A minibinder against an Edaphobacter ubiquitin-conjugating enzyme

The starting design is a 66-residue minibinder that meets its target, a ubiquitin-conjugating enzyme from Edaphobacter, with its first helix and its second and third strands. All structures and outcomes here come from computational prediction, with none measured in an assay.

Starting design: MARLTLTIDFDNPEEANEGVEALHEFLEDLEDALDDDDRLSARLSVEPEYDDDDDRLRVRYTLTVD

Target: MNLRNRRIDTEWQLLAALADANRMTFAAITRSEDEFRIDMRESPAWVGGRQERKIETAHMLRYVYPRYYPSLPLEGYFVRPIFHVNVDLTTGFVCLWQNYRPAQTIVDAILITRAIMAGKVANLDAAHRMQQDAALECEESPALPMMPLMLPPACRPLLSQRHTGRRRLTSELDPQVPRENKCAISNPE

Predicted structure:
């Protein structure tokens, strides 16, 4: 079994552990080959357009592992697109990764997705703008109340293990919003 | 300032993923070792670029010191 397949199996185990620790949020998880589907509940996000948007709390998510995974990141999709600058209205694709590291996992993807859903992060770089109307609203909308996920020990970010496995055994920042994936507008170079 | 840039083209997922195991750990350890010096600042950037037409992956690694 190659690295990709072993890694995707590990990813599924991470998702299962996360879902078991957060049964109010994860109503169901399913796997079909290289695609995970999540029935996510109690998770508010804006749905609709600028003029007629509303808050929905139930969302079906798809996470898809490309052929080059983990050299390429896993991809996230909303089955029904949300109103957010980083979500594509046609496909539901969510732009998750700003500085991808192969050690990042489905747990990181879910945490970033939830930060996007809550409006806590947005990436306004041109390559990540999927909805212009949502970009106009990005800075003025208050964040939605998103409950933090309970992270069992197996689900802690793998970056701290790579960086501190032998020399640095320090607690990491809040894994609910990974430091490298905050969608603050960066200054140009 | 010093800059190391390494660009690798992969023709298939197995070759790319072997590179991830061998190279990413080395480069992240180097980043950590350099950043451990109070007089230096090191940053590793990893930029994968997938060519959907050719089913090929190009990865650019950039390590910038100071």
């Amino acid at each position: 079994m190659n690295l990709r397949n072993r890694r995707i199996d590990t990813e599924w185990q991470l998702l299962a552990a996360l879902a078991d620790a957060n049964r109010m949020t994860f109503a169901a998880i399913t796997r079909s080959e290289d695609e995970f589907r999540i029935d996510m509940r109690e998770s508010p996000a804006w749905v609709g357009g600028r003029q007629e948007r509303k808050i929905e709390t139930a969302h079906m998510l798809r996470y898809v592992y490309p052929r080059y995974y983990p050299s390429l990141p896993l991809e996230g999709y909303f089955v029904r697109p949300i109103f957010h600058v980083n979500v594509d209205l046609t496909t539901g694709f969510v732009c998750l990764w700003q500085n991808y590291r192969p050690a990042q996992t489905i747990v990181d993807a879910i945490l970033i997705t939830r930060a996007i859903m809550a409006g806590k992060v947005a990436n306004l770089d041109a390559a990540h703008r999927m909805q212009q109307d949502a970009a106009l609203e990005c800075e003025e909308s208050p964040a939605l109340p998103m409950m933090p996920l309970m992270l069992p020990p197996a689900c802690r970010p793998l970056l701290s293990q790579r960086h501190t496995g032998r020399r640095r055994l320090t607690s990491e920042l809040d894994p609910q919003v990974p430091r490298e994936n905050k969608c603050a507008i960066s200054n140009p170079e | 300032m010093a800059r190391l840039t390494l660009t690798i083209d992969f023709d298939n997922p197995e070759e790319a993923n072997e590179g991830v195991e061998a190279l990413h750990e080395f480069l992240e350890d180097l980043e950590d070792a350099l950043d451990d010096d109070d007089r230096l600042s090191a940053r590793l950037s990893v930029e994968p670029e997938y060519d959907d037409d050719d089913d090929r992956l190009r990865v650019r690694y950039t390590l910038t010191v100071d």

Binder residues P13, A16, P48, Y50 and L57 gather around a target loop that presents Y68, S71 and L72. Binder N17 hydrogen-bonds to this loop, and binder D55 pairs with its R67. Farther along the helix, V20 and H24 rest on P102 in a second target loop, while binder E28 and E31 form salt bridges with target R101. Each mutant is made from the best design so far, called the template, and compared with it. All mutations are in the binder.

1. L57→M: a worse predicted binder. In the template, this third-strand leucine lies against target Y68, S71 and L72, whereas the mutant cannot be placed reliably on the target. Methionine is also hydrophobic, so the loss suggests that the site prefers leucine's compact, branched shape to a longer, more flexible chain.

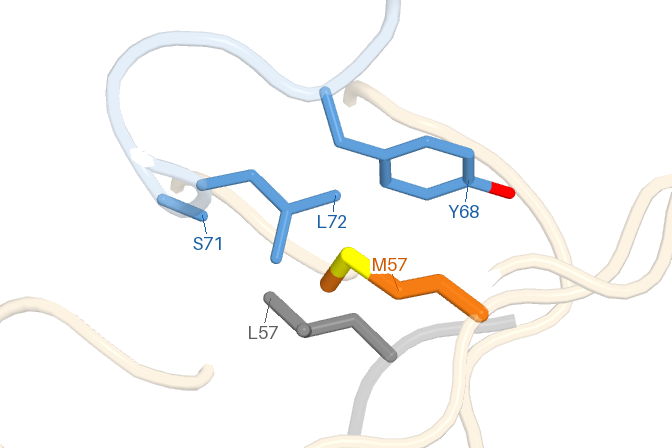
L57→M beside target Y68, S71 and L72, with the old side chain gray, the new one orange and target residues blue. Dashes in these pictures mark polar contacts in a single prediction; the text goes by what most predictions agree on, which may be fewer bonds.

2. If H24→Y + P48→S is made, the template is expected to remain the better binder. Its H24 touches target P102 and its P48 touches target L72, but the mutant has no dependable binding geometry. Serine may give up a useful nonpolar contact, although the two mutations cannot be judged separately here.

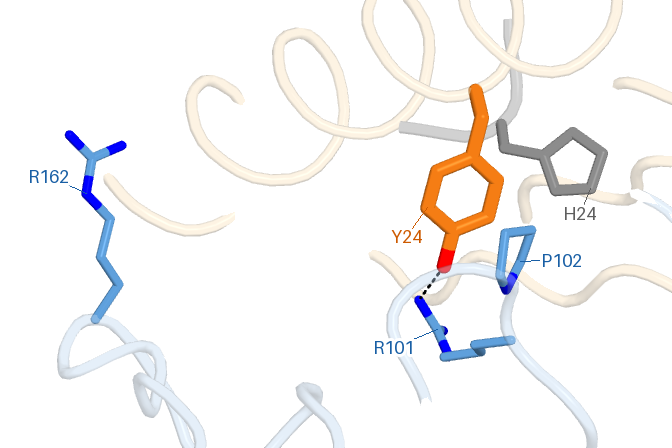
H24→Y with target R101, P102 and R162.

3. Predicted binding with N12→D + A16→S worsens. Binder N12 originally makes a backbone hydrogen bond to target Y68, while A16 sits against that tyrosine and makes a backbone hydrogen bond to target S71. The mutant's placement is uncertain. An added charge and a hydroxyl may be costly to strip of water beside the aromatic ring, and either could be responsible.

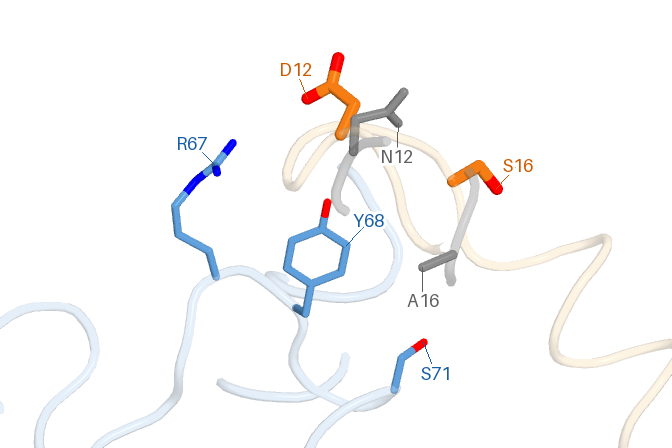
N12→D + A16→S laid onto the template's pose, with target R67, Y68 and S71.

4. The mutant carrying E25→Y roughly matches the template in modelled binding. The glutamate only grazes target R162, and the tyrosine finds no lasting partner. The binder shifts and its L57 loses contact with target S71, with little net effect. Position 25 appears peripheral, and the mutation is not kept.

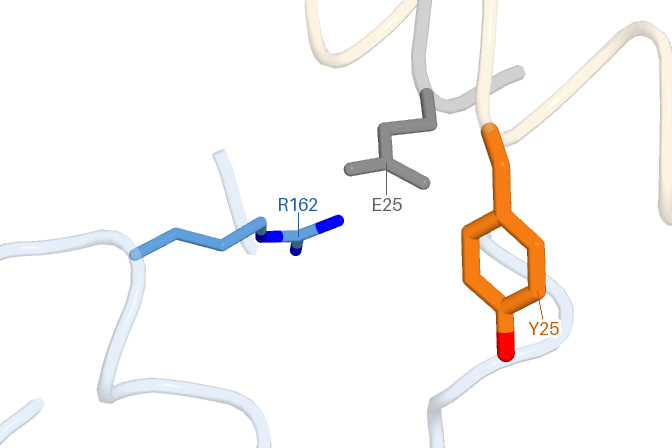
E25→Y with target R162.

5. Against the target, E28→K + P48→A + L57→Y makes for a worse predicted binder. Binder E28 pairs with target R101 and R162 in the template, and both P48 and L57 lean on target L72. No convincing complex emerges for the mutant. Lysine could repel the arginines, alanine could leave a gap and tyrosine could crowd the loop, but none is isolated as the cause.

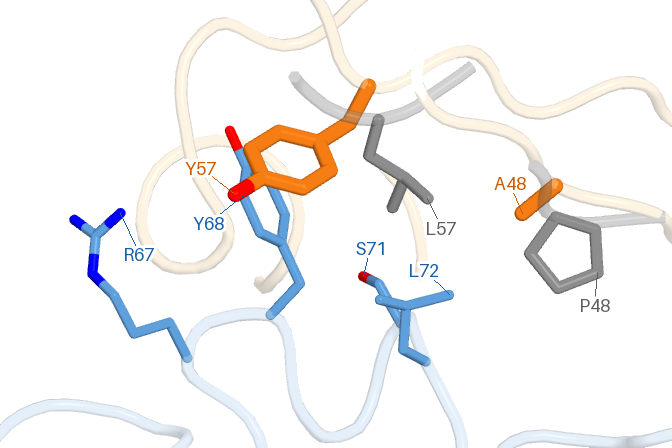
P48→A + L57→Y laid onto the template's pose, with target R67, Y68, S71 and L72.

6. F10→I + H24→E: weaker computed binding. Binder F10 originally just brushes target Y68, while H24 covers target P102. The mutant's position is too uncertain to assign contacts. Glutamate is plausibly a poorer partner for proline than a flat ring is, though replacing F10 could also disturb the binder's own packing.

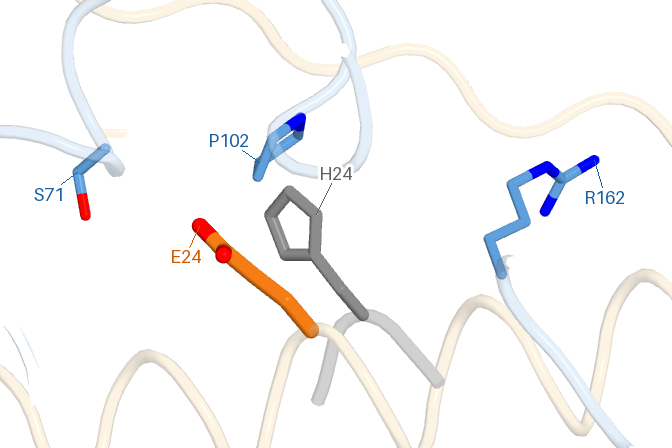
H24→E with target S71, P102 and R162.

7. If V46→I + Y50→F is introduced, the template is predicted to keep the advantage. Its V46 skims target N99, Y100 and R101, and its Y50 lies against target Y68 and L72. Although the changes only add a methylene group and remove a hydroxyl, the mutant has no well-defined pose. The contacts do not reveal why.

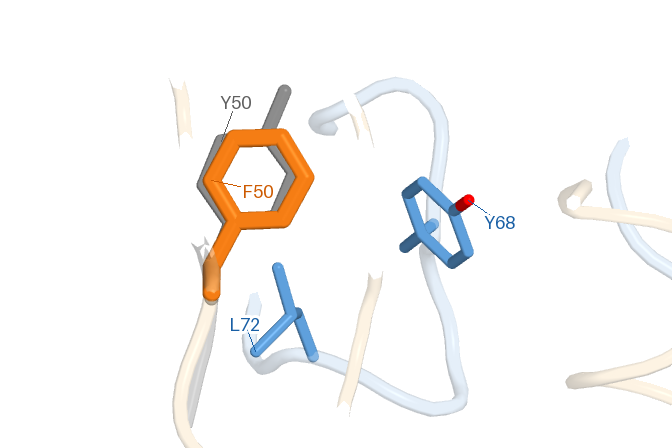
Y50→F laid onto the template's pose, with target Y68 and L72.

8. Modelled binding with E21→M + E28→D + D35→N improves. Where binder E21 touched target L3, methionine meets target P102, a suitable nonpolar partner. The shorter D28 gives up the glutamate's salt bridges but still touches target R162, and N35 brushes target R166 from a previously unengaged position. Elsewhere, binder E14 reaches target N2 and binder D32 pairs with target R162. The gain belongs to the combination, which becomes the template.

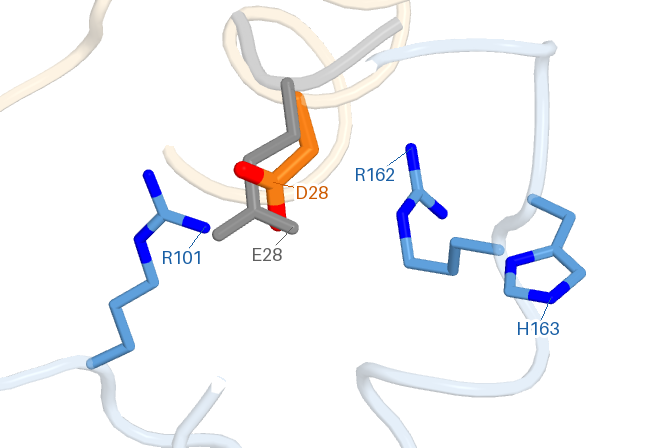
E28→D with target R101, R162 and H163.

9. The mutant carrying H24→Y is predicted to outperform the template. Histidine touches target R101 and P102, and the larger tyrosine extends this contact to A103. The binder shifts, bringing M21 against target P70 and V46 against target P102, while D28 leaves target R162. A broad aromatic face probably suits this proline-containing loop, and the mutation is kept. Its different result in mutant 2 may reflect either P48→S or the earlier template.

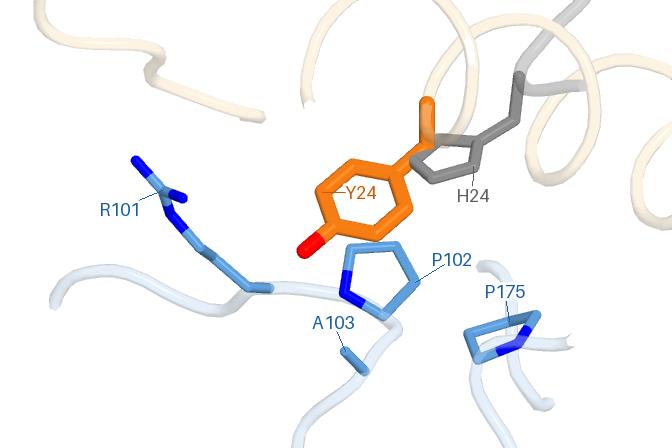
H24→Y with target R101, P102, A103 and P175.

10. Against the target, D29→V makes for a poorer binder in the prediction. The aspartate has no stable target partner, and valine makes only glancing contact with target R166. The salt bridge that binder E31 forms with target R162 in this template disappears, suggesting an indirect cost.

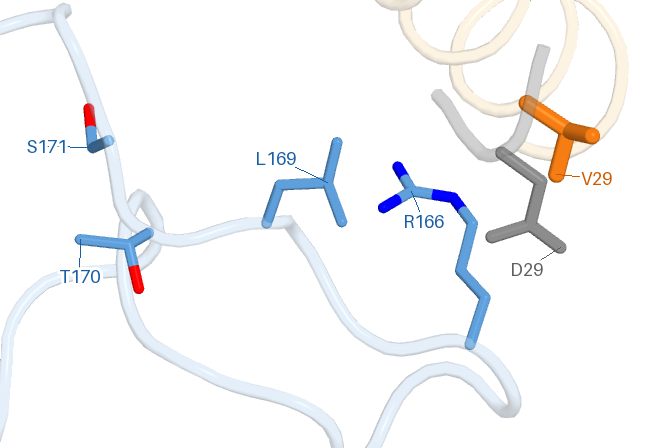
D29→V with target R166, L169, T170 and S171.

11. D29→E + L44→V: lower expected affinity. The new glutamate reaches target T164, valine retains the backbone hydrogen bond to target R101, and binder A16 regains one to target S71. However, binder E31 and D32 both lose their salt bridges to target R162. The resemblance to mutant 10 hints that charge alone is not enough at position 29, although L44→V may contribute.

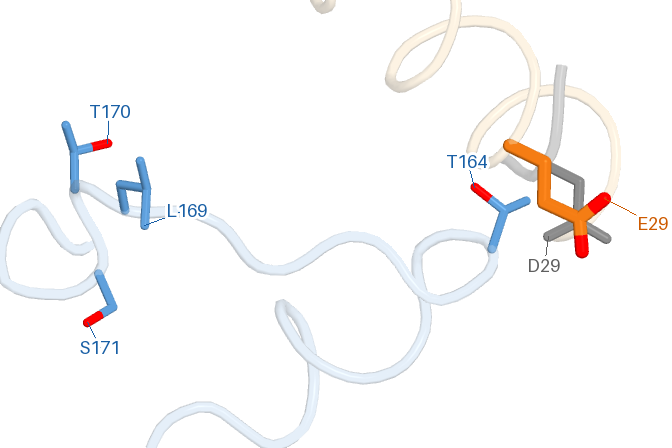
D29→E with target T164, L169, T170 and S171.

12. If D11→R + L44→I goes ahead, the template is computed to be the stronger binder. Position 11 only grazes target Y68 with either side chain. Position 44 loses its backbone hydrogen bond to target R101, while binder A16 gains one to target S71. Isoleucine, like valine, branches next to the backbone and may fit here less well than leucine, but neither is tested alone.

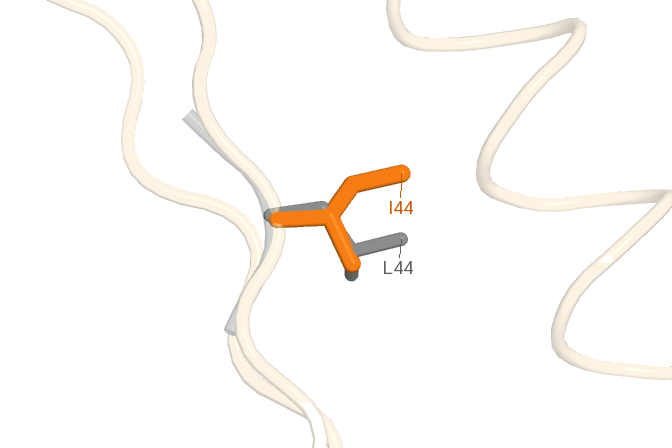
L44→I, with the template laid onto the mutant's pose.

13. Predicted binding with L27→F + S45→R improves. Position 27 makes no sustained target contact before or after, while the long arginine just reaches target N99, which serine did not engage. This polar contact may help, as may altered packing within the binder, but their shares are unknown. Both mutations pass into the template.

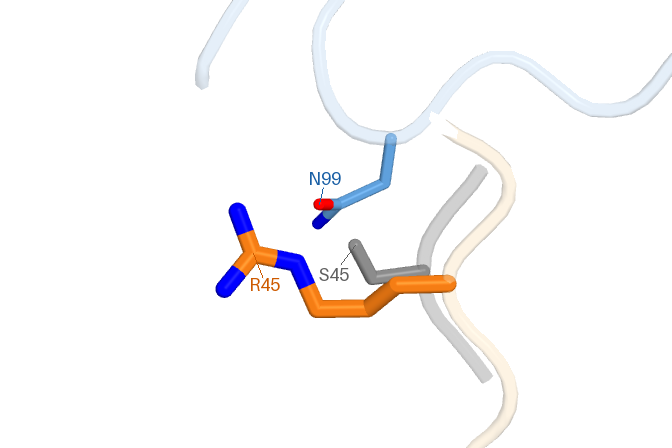
S45→R with target N99.

14. The mutant carrying G19→V + D52→E surpasses the template in computed binding. Neither position holds a steady contact with the target in either design, so the interface offers no direct explanation. Replacing a flexible glycine might steady the helix or fill space within the binder, though the loop change at 52 could also matter. Both are carried forward.

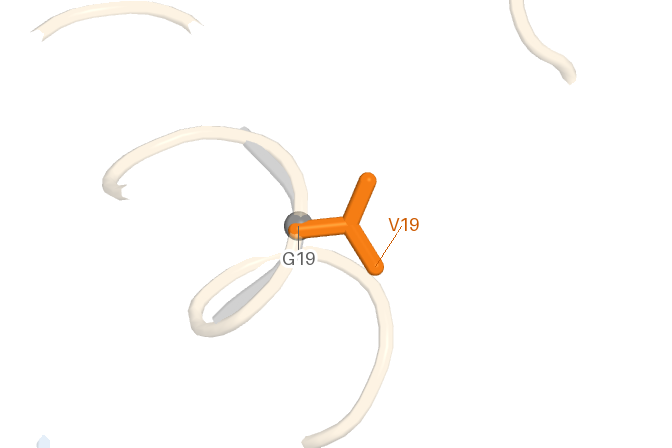
Close-up of G19→V in the binder.

15. Against the target, N17→S + Y50→F makes for a far worse predicted binder. Binder N17 hydrogen-bonds to the backbone of target Y69 and S71 and rests against target P70, whereas the shorter serine only skims target L3, P70 and S71. F50 preserves the contacts with target Y68 and L72. As the binder shifts, its N12, P13 and E14 lose interactions with target Y68, R67 and N2, respectively. New contacts, from E14 to target R67 and Y68 and from E18 to target L3, evidently do not compensate. Loss of the asparagine's bonds is the likeliest cause, but Y50→F also appears in mutant 7 and cannot be cleared.

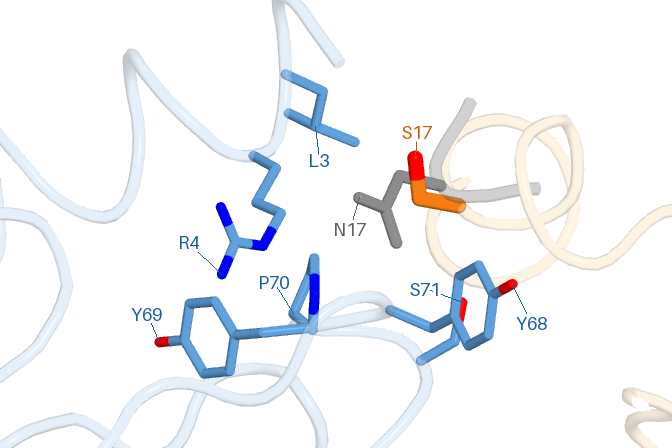
N17→S with target L3, R4, Y68, Y69, P70 and S71.

The best design overall is mutant 14, which carries G19→V + E21→M + H24→Y + L27→F + E28→D + D35→N + S45→R + D52→E. It is predicted to bind far better than the starting design, and its interface is modelled with confidence.

Final design: MARLTLTIDFDNPEEANEVVMALYEFFDDLEDALNDDDRLSARLRVEPEYDEDDDRLRVRYTLTVD

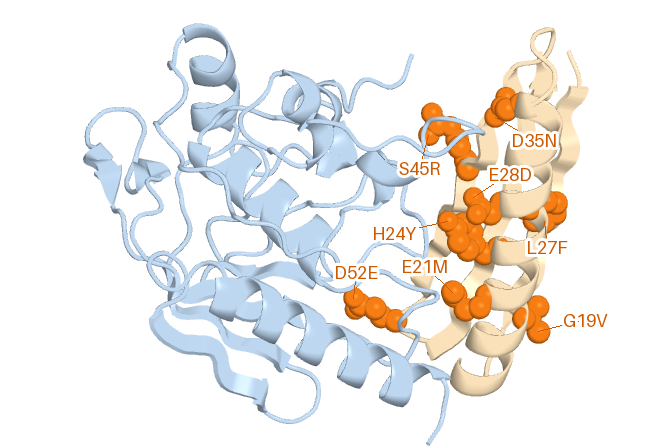
The whole final complex, with the target pale blue, the binder pale orange and side chains that differ from the start as orange spheres.

The predictions favor a binder that holds both target loops. At the loop from R67 to L72, they favor asparagine at binder position 17 to hydrogen-bond with the backbone, supported by the nonpolar surfaces of P13, A16, P48, Y50 and L57 and by an acidic D55 opposite target R67. At the loop from N99 to A103, the clearest preference is for tyrosine at binder position 24. The best design also sets M21 against target L3, P70 and P102, offers D28, E31 and the L44 backbone to target R101, and hydrogen-bonds R45 to target N99, although these contributions are not individually established.

The predictions disfavor methionine at binder position 57 and valine at 29. With less certainty, because the mutations come in combinations, they also argue against shortening N17, adding polarity around target Y68, placing an acid at 24 or a base at 28, and replacing L44, P48 or Y50, even with a close chemical relative.